Researcher: How does a small protein grip a surface where arginines and lysines sit beside serines and tyrosines, mixing positive charge, hydrogen-bonding groups and aromatic rings? That is the problem posed by this target, an HTH-like domain-containing protein from Bacillota.

The target sequence, possibly one domain of the protein: MRSSYYDSKNKQESNRARENKELTEKIKEIHLKSSKRYGAPKIHEALKKASYVVSEKRVQRLMKKAGIRSIITKK

The starting minibinder: PPDSEVKSATAYVQVEKGAEQEATATATVRNGKIYATFTYDDNGVTRTARADDIDVADLTQVGETYFGDVELIDDSGKDVHVEFEIIFAQ

Co-folded model of the target and the binder:
């Protein structure tokens, strides 16, 4: 018996999952354009300037899931 | 992953089209399946959504962390999107 709506064999993307894929690709693009220096706060700002509605926590989670890490040489 | 204990579990939930929020997650794993309960506060009301038979093989692994997302119906009948992260013991 399956719980609620979870069905791994019938894994159709929810609207949220599709949004996450699109956001992740944009996050990768912004990260590369920053020479991999931007962290989640700066990537979040860049996404807002591009009219994406997304929280900083959501950006942080998407970066973590995608294995994206920034290079920071700050004091 | 082993049929051992969950070392840590973190979850975020979005009830219908609302704002996402952090949820308390408890989970066990048995025979490669995850059984989880997510508890959260929905406008001052404690709500629970339960997921059974989540295949660990369907999760995304990055390092020691396993990422998953599920669509559930909570104990009030509302649709809930849950995104979770699990680290297994051992």
């Amino acid at each position: 018996m399956r719980s609620s709506y979870y069905d791994s064999k019938n894994k159709q993307e929810s609207n949220r999952a599709r949004e996450n894929k699109e956001l992740t690709e944009k996050i990768k693009e912004i990260h590369l354009k920053s020479s991999k220096r931007y962290g989640a706060p700066k990537i979040h700002e860049a996404l807002k300037k591009a009219s994406y509605v997304v929280s900083e926590k959501r950006v942080q989670r998407l970066m973590k899931k995608a294995g994206i890490r920034s290079i920071i040489t700050k004091k | 992953p082993p049929d051992s204990e969950v070392k840590s579990a973190t979850a975020y939930v979005q009830v219908e089209k609302g704002a996402e929020q952090e949820a308390t997650a408890t989970a066990t794993v048995r025979n490669g399946k995850i059984y989880a309960t997510f508890t959260y506060d929905d406008n001052g009301v404690t709500r629970t959504a339960r997921a059974d038979d989540i295949d660990v093989a369907d999760l995304t692994q990055v390092g020691e962390t396993y990422f998953g997302d599920v669509e559930l119906i909570d104990d009030s009948g509302k649709d809930v999107h849950v995104e979770f992260e699990i680290i297994f013991a051992q």

Modeller: All the structures and binding effects we discuss are computed predictions, not experimental findings. The starting design has no reliable placement on the target. It is our first parent, meaning the best design so far, against which each round is compared.

Researcher: What does p.Glu83Tyr do, in the binder's strand 7?

Modeller: Glu83 has no assignable partners yet. The mutation is expected to hurt. The placement stays uncertain, though removing an acid may be unfavorable against so basic a target.

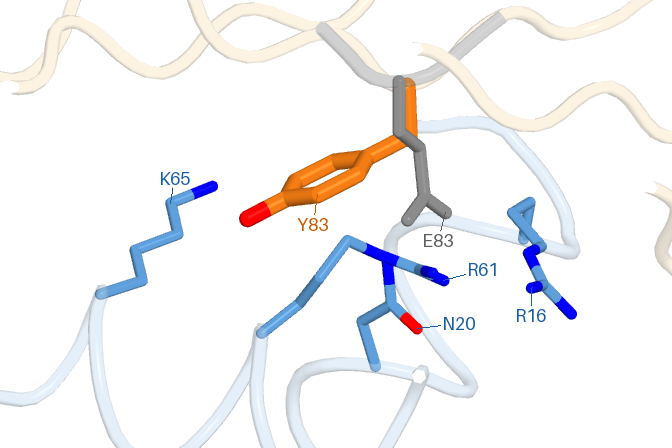
Binder mutation p.Glu83Tyr with target Arg16, Asn20, Arg61 and Lys65; close-ups show the old side chain gray, the new one orange and target residues blue. Throughout, dashed lines are the polar contacts of just the one model drawn; only those that persist from model to model count as bonds in the text.

Researcher: And p.Glu20Trp/p.Phe67Ile, in a loop and strand 6?

Modeller: Neither original residue can be located against the target. Predicted affinity decreases. With two mutations and no trustworthy geometry, I cannot blame either one.

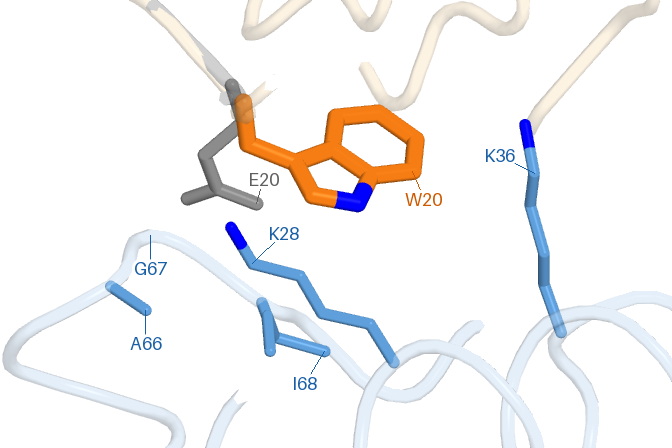
Mutation p.Glu20Trp, with the old binder laid onto the new pose, near target Lys28, Lys36 and Ile68.

Researcher: What about p.Arg50Thr/p.Asp58Ser/p.His81Tyr?

Modeller: These lie in strand 4, a loop and strand 7, with unknown partners. Predicted affinity is essentially unchanged. The docking remains unresolved, and the parent stays.

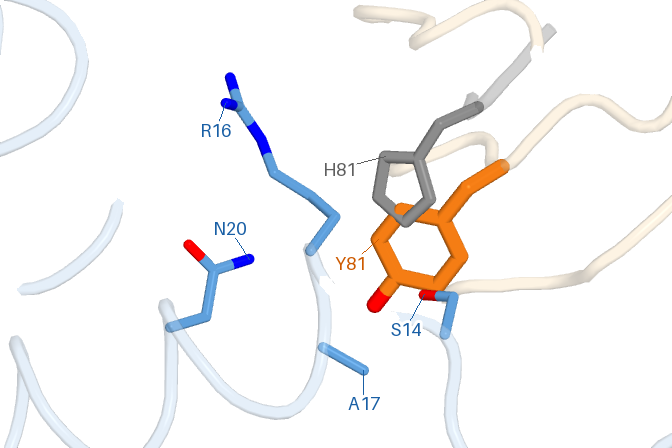
Mutation p.His81Tyr with target Ser14, Arg16, Ala17 and Asn20.

Researcher: Suppose strand 6 takes p.Phe67Gln alone.

Modeller: What the phenylalanine touches is still undefined. This variant is expected to be a weaker binder. No dependable contacts explain why, but the ring may supply packing that a polar amide cannot.

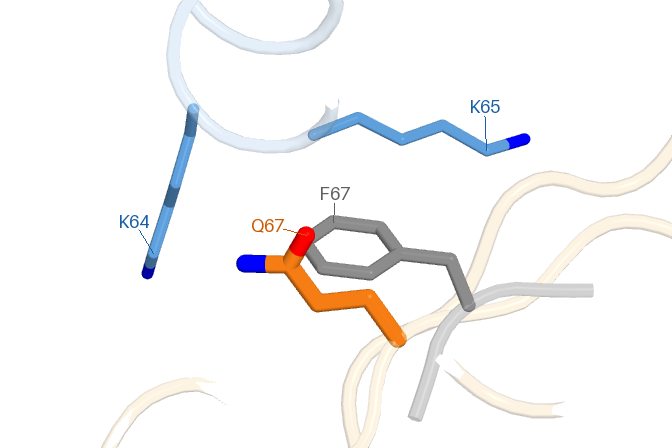
Mutation p.Phe67Gln with target Lys64 and Lys65.

Researcher: How does p.Asp58Asn/p.Ile73His fare?

Modeller: Neither the loop aspartate nor the strand 6 isoleucine has established contacts. Predicted binding stays about level. His73 rests against target Tyr5 and Asn58 finds no lasting partner, but the mutations are not kept.

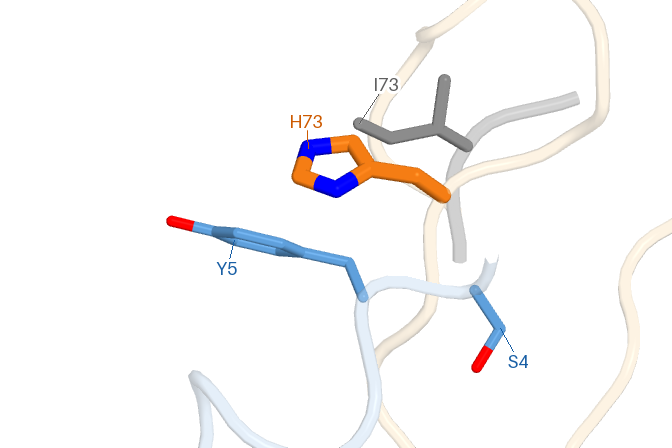
Mutation p.Ile73His with target Ser4 and Tyr5.

Researcher: And p.Arg50Thr/p.Asp55Asn/p.Glu83Lys?

Modeller: The first two are in strand 4 and the third in strand 7, all without defined partners. The combination is predicted to destabilize the complex. Its placement is unreliable too. A lysine at 83 might repel the basic target, although this round does not isolate it.

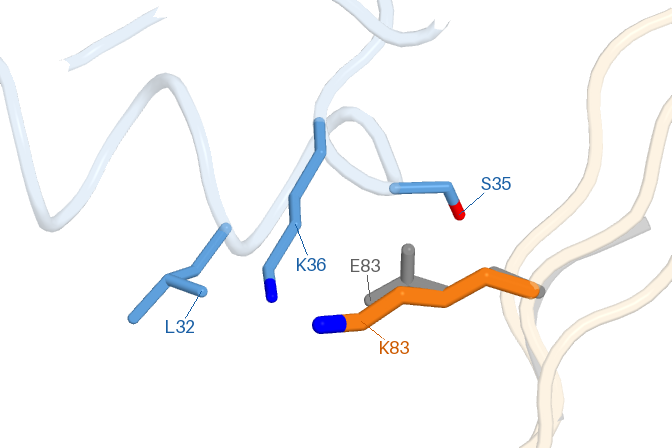
Mutation p.Glu83Lys, with the old binder laid onto the new pose, near target Leu32, Ser35 and Lys36.

Researcher: What happens with p.Asp52Ile/p.Ile54Phe, which makes strand 4 more hydrophobic?

Modeller: I cannot assign contacts to either old residue. The pair is expected neither to help nor to hurt. The extra nonpolar surface leaves the orientation unsettled, and the starting design remains the parent.

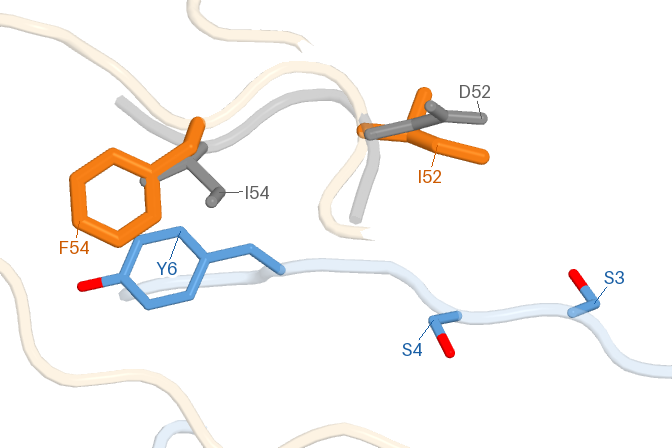
Mutations p.Asp52Ile/p.Ile54Phe with target Ser3, Ser4 and Tyr6.

Researcher: What about p.Val62Thr/p.Glu71Ser/p.Asp74Asn?

Modeller: Val62 is in strand 5 and both acids are in strand 6, again with no assignable partners. Predicted affinity increases, and this becomes the parent. The binder now has a credible placement. Thr62 lies against target Lys65 and hydrogen-bonds to its backbone, Ser71 grazes target Tyr5 and Ser14, and Asn74 makes no persistent contact. Threonine keeps valine's branched shape while adding a hydroxyl, which plausibly matters, but the credit belongs to all three together.

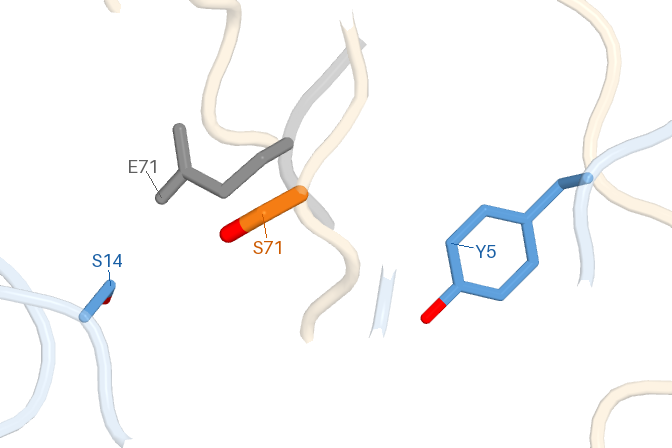
Mutation p.Glu71Ser with target Tyr5 and Ser14.

Researcher: On that parent, what does p.Thr65Trp/p.Phe67Trp do?

Modeller: In strand 6, Thr65 touches target Lys64, and Phe67 lies against both Lys64 and Lys65. The double mutation is expected to hurt. The binder loses its defined placement, perhaps because two bulky indoles do not fit beside those lysines.

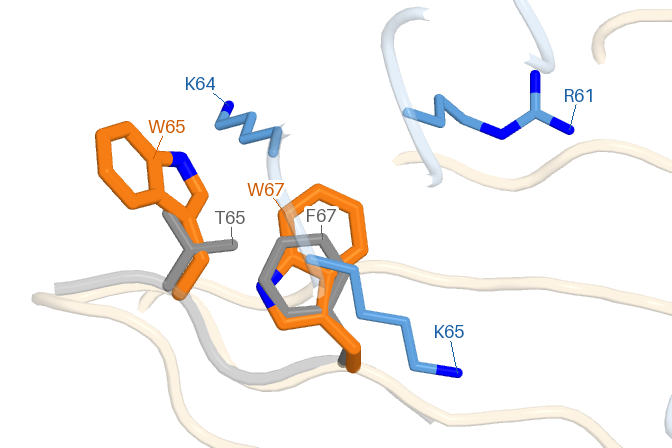
Mutations p.Thr65Trp/p.Phe67Trp with target Arg61, Lys64 and Lys65.

Researcher: And p.His81Tyr by itself?

Modeller: His81, in strand 7, leans on target Arg16. Predicted affinity hardly moves, so the parent stays. Tyr81 reaches target Ser14, Arg16 and Ala17, the binder shifts, and its Asp52 meets target Tyr5. These added contacts bring no evident benefit here.

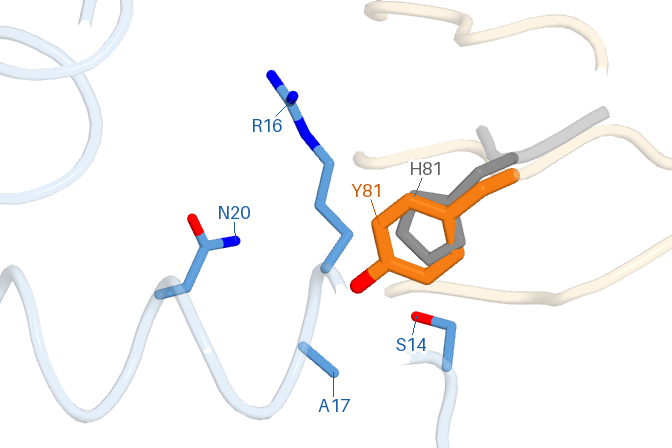
Mutation p.His81Tyr with target Ser14, Arg16, Ala17 and Asn20.

Researcher: How about p.Arg50Ile/p.Asp69His?

Modeller: Arg50 in strand 4 only brushes target Arg2, Ser3 and Tyr5, while Asp69 in strand 6 skims target Ala17. The variant is expected to bind about as well as the parent and is not kept. The binder shifts, with Ile50 pairing its backbone with target Ser4 and Tyr6 and resting on Tyr5. Binder Thr48 likewise pairs with target Arg2 and Ser4, and binder Ala51 meets Tyr6. His69 still only skims Ala17. The contacts do not explain why this pairing yields no gain.

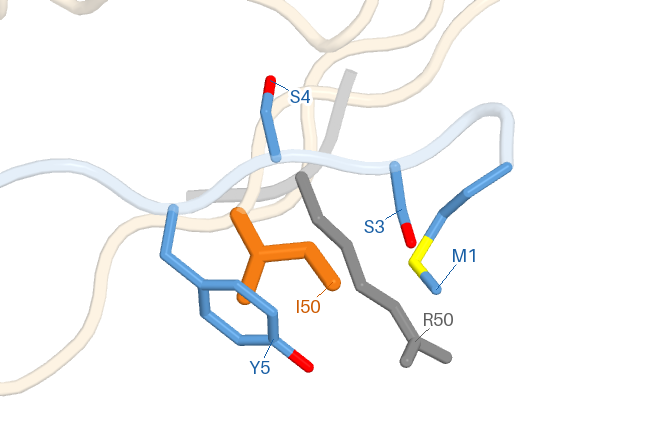
Mutation p.Arg50Ile with target Met1, Ser3, Ser4 and Tyr5.

Researcher: What of p.Asp69His/p.Glu83Asp?

Modeller: Asp69 has just that glancing contact, whereas Glu83 forms salt bridges with target Arg16 and Arg61 and a hydrogen bond to Asn20. The pair is predicted to stabilize the complex, and both mutations carry forward.

In a shifted pose, His69 hydrogen-bonds to target Ser14 and lies against Arg16 and Ala17. The shorter Asp83 keeps Arg16 and Asn20 but gives up Arg61. Binder Thr48 gains backbone pairing with target Ser4, and binder Arg50 with Ser4 and Tyr6, while binder Glu20 stops packing against Arg16. The pair may seat the sheet better while preserving a useful charge, but neither mutation is tested alone.

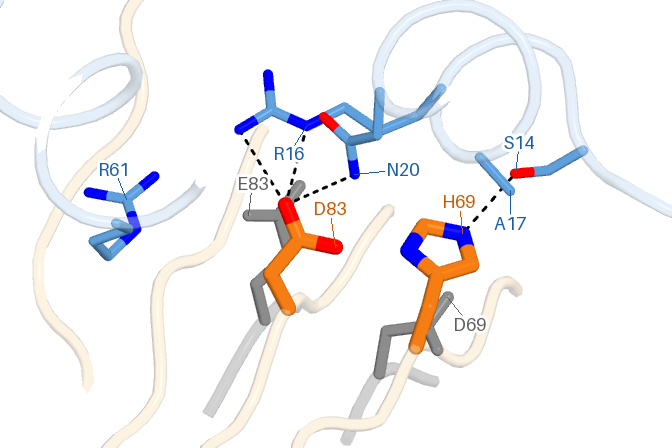
Mutations p.Asp69His/p.Glu83Asp with target Ser14, Arg16, Ala17, Asn20 and Arg61.

Researcher: What does p.Ser71Gly do in strand 6?

Modeller: In this parent, Ser71 hydrogen-bonds to target Ser14. The glycine variant is expected to be a weaker binder. Gly71 has no steady partner, and binder Asp52 loses touch with target Tyr5. Those losses may contribute, or flexible glycine may simply support the strand poorly.

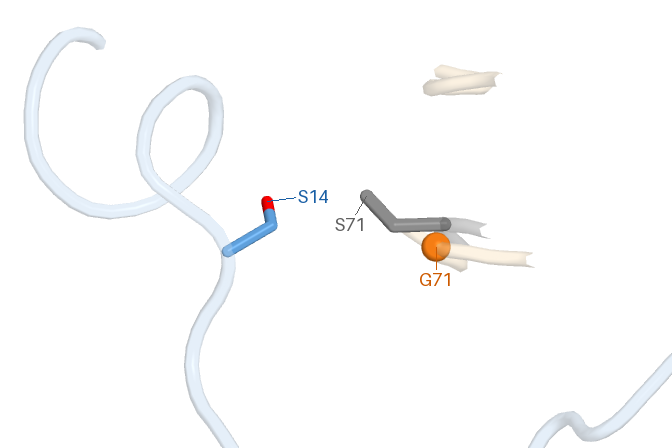
Mutation p.Ser71Gly with target Ser14.

Researcher: And p.His81Tyr on the current parent?

Modeller: His81 still rests on target Arg16. Predicted affinity increases, and Tyr81 joins the parent. It covers target Ser14 as well as Arg16, although binder Ser71 loses its bond to Ser14 and binder Asp52 its contact with target Tyr5. Since the same mutation is neutral on the earlier parent, I infer that the larger ring suits the arrangement that comes with His69 and Asp83.

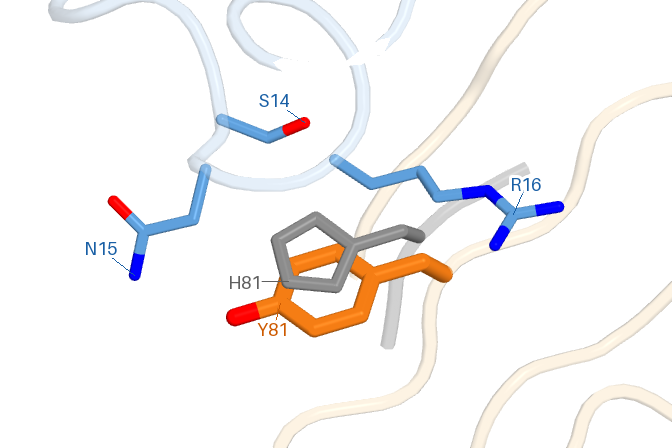
Mutation p.His81Tyr with target Ser14, Asn15 and Arg16.

Researcher: How does p.Thr65Tyr fare?

Modeller: Thr65, in strand 6, sits against target Lys64. There is no appreciable change in predicted affinity, so threonine stays. Tyr65 touches the same lysine, suggesting that a ring is tolerated there but adds little.

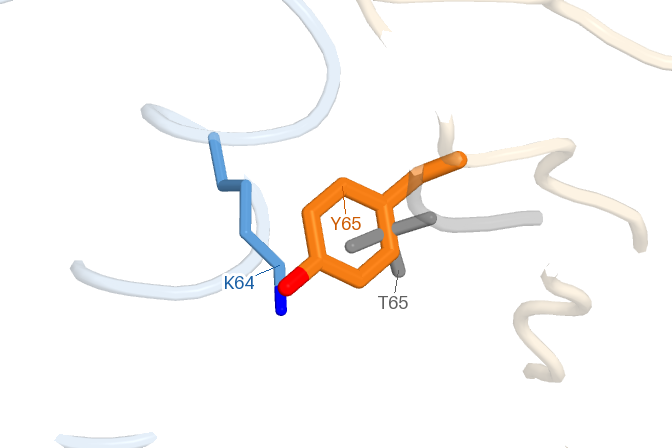
Mutation p.Thr65Tyr with target Lys64.

Researcher: What about p.Asp58Phe?

Modeller: This loop aspartate has no consistent contact with the target. The mutation is expected to hurt. Phe58 finds no partner either, so contacts offer no explanation. An exposed hydrophobic ring may be the cost, which would fit the neutral rounds containing polar serine or asparagine here.

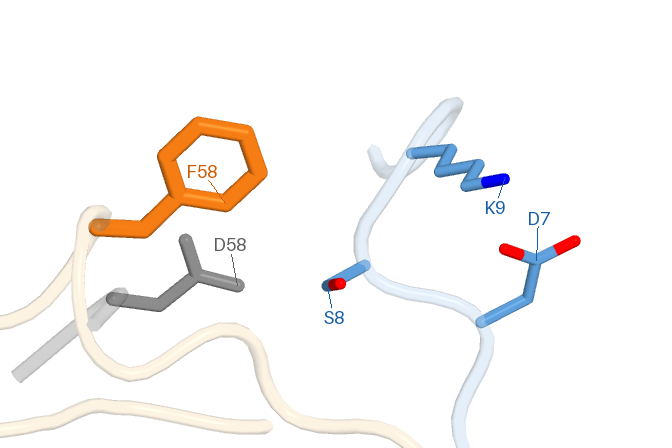
Mutation p.Asp58Phe with target Asp7, Ser8 and Lys9.

Researcher: And p.Arg50Ile by itself?

Modeller: In this parent, the backbone of Arg50 in strand 4 hydrogen-bonds to target Ser3. The mutation is predicted to stabilize the complex and is kept. Ile50 pairs backbone to backbone with target Ser4 and Tyr6 and sits against Tyr5. Binder Val45 now touches target Arg2, binder Thr48 pairs with that arginine's backbone, and binder Asp75 hydrogen-bonds to target Ser4.

Isoleucine favors strands and removes a positive charge near a basic segment, so it probably helps the two backbones align. That seems to depend on context, since it brings no gain alongside His69 in the earlier design lacking Tyr81 and Asp83.

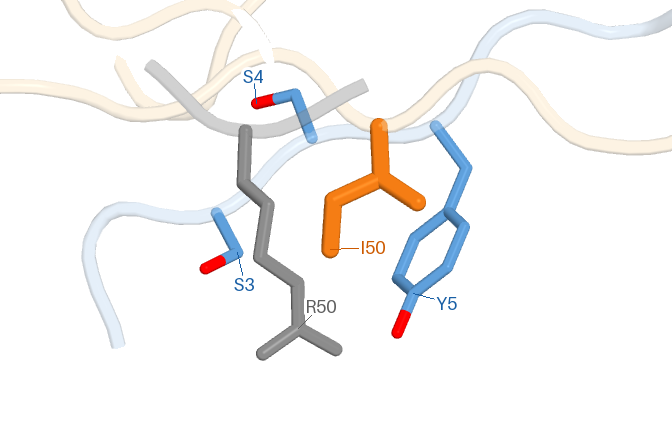
Mutation p.Arg50Ile with target Ser3, Ser4 and Tyr5.

Researcher: Which design comes out best overall?

Modeller: The one carrying p.Arg50Ile/p.Val62Thr/p.Asp69His/p.Glu71Ser/p.Asp74Asn/p.His81Tyr/p.Glu83Asp. It is expected to be a far stronger binder than the start, and its interface is predicted with confidence.

Its sequence: PPDSEVKSATAYVQVEKGAEQEATATATVRNGKIYATFTYDDNGVTRTAIADDIDVADLTQTGETYFGHVSLINDSGKDVYVDFEIIFAQ

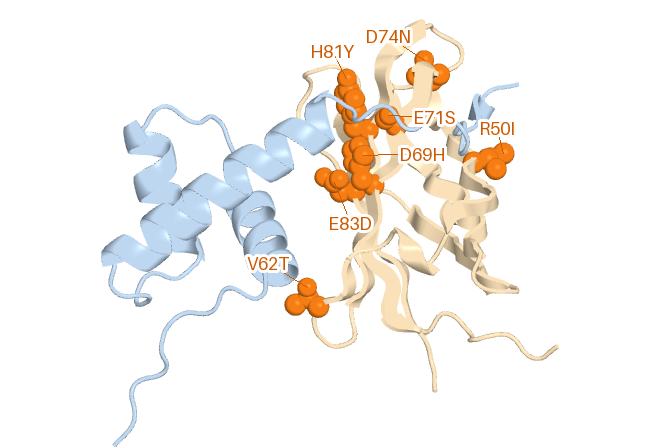
The whole final complex, with the target pale blue, the binder pale orange and side chains that differ from the start as orange spheres.

Researcher: So what does this target want from a binder?

Modeller: The predictions favor a sheet that engages three neighboring patches. At the target's N-terminal strand, they favor backbone pairing through binder Thr48 and Ile50, with nonpolar side chains at binder positions 50, 51, 54, 70 and 72 against target Tyr5 and Tyr6.

Around target Ser14 and Arg16, they favor rings bordered by acids. Binder His69 and Tyr81 supply packing, and binder Gln14 hydrogen-bonds to Arg16. Binder Asp83 engages target Arg16 and Asn20, while in the final model binder Glu20 forms salt bridges with Arg16 and Arg61.

At target Lys64 and Lys65, they favor packing from binder Phe67 and the threonines at 60, 62 and 65, together with Thr62's hydrogen bond to the target backbone and a salt bridge from binder Glu85 to Lys64.

They disfavor losing the acid at binder position 83, glycine at 71 and phenylalanine at loop position 58. Every variant replacing Phe67 is also predicted to be weaker, though only glutamine is tested alone. Additional contacts do not by themselves raise predicted affinity, and a mutation that is neutral on one parent can be worth revisiting once its neighbors change.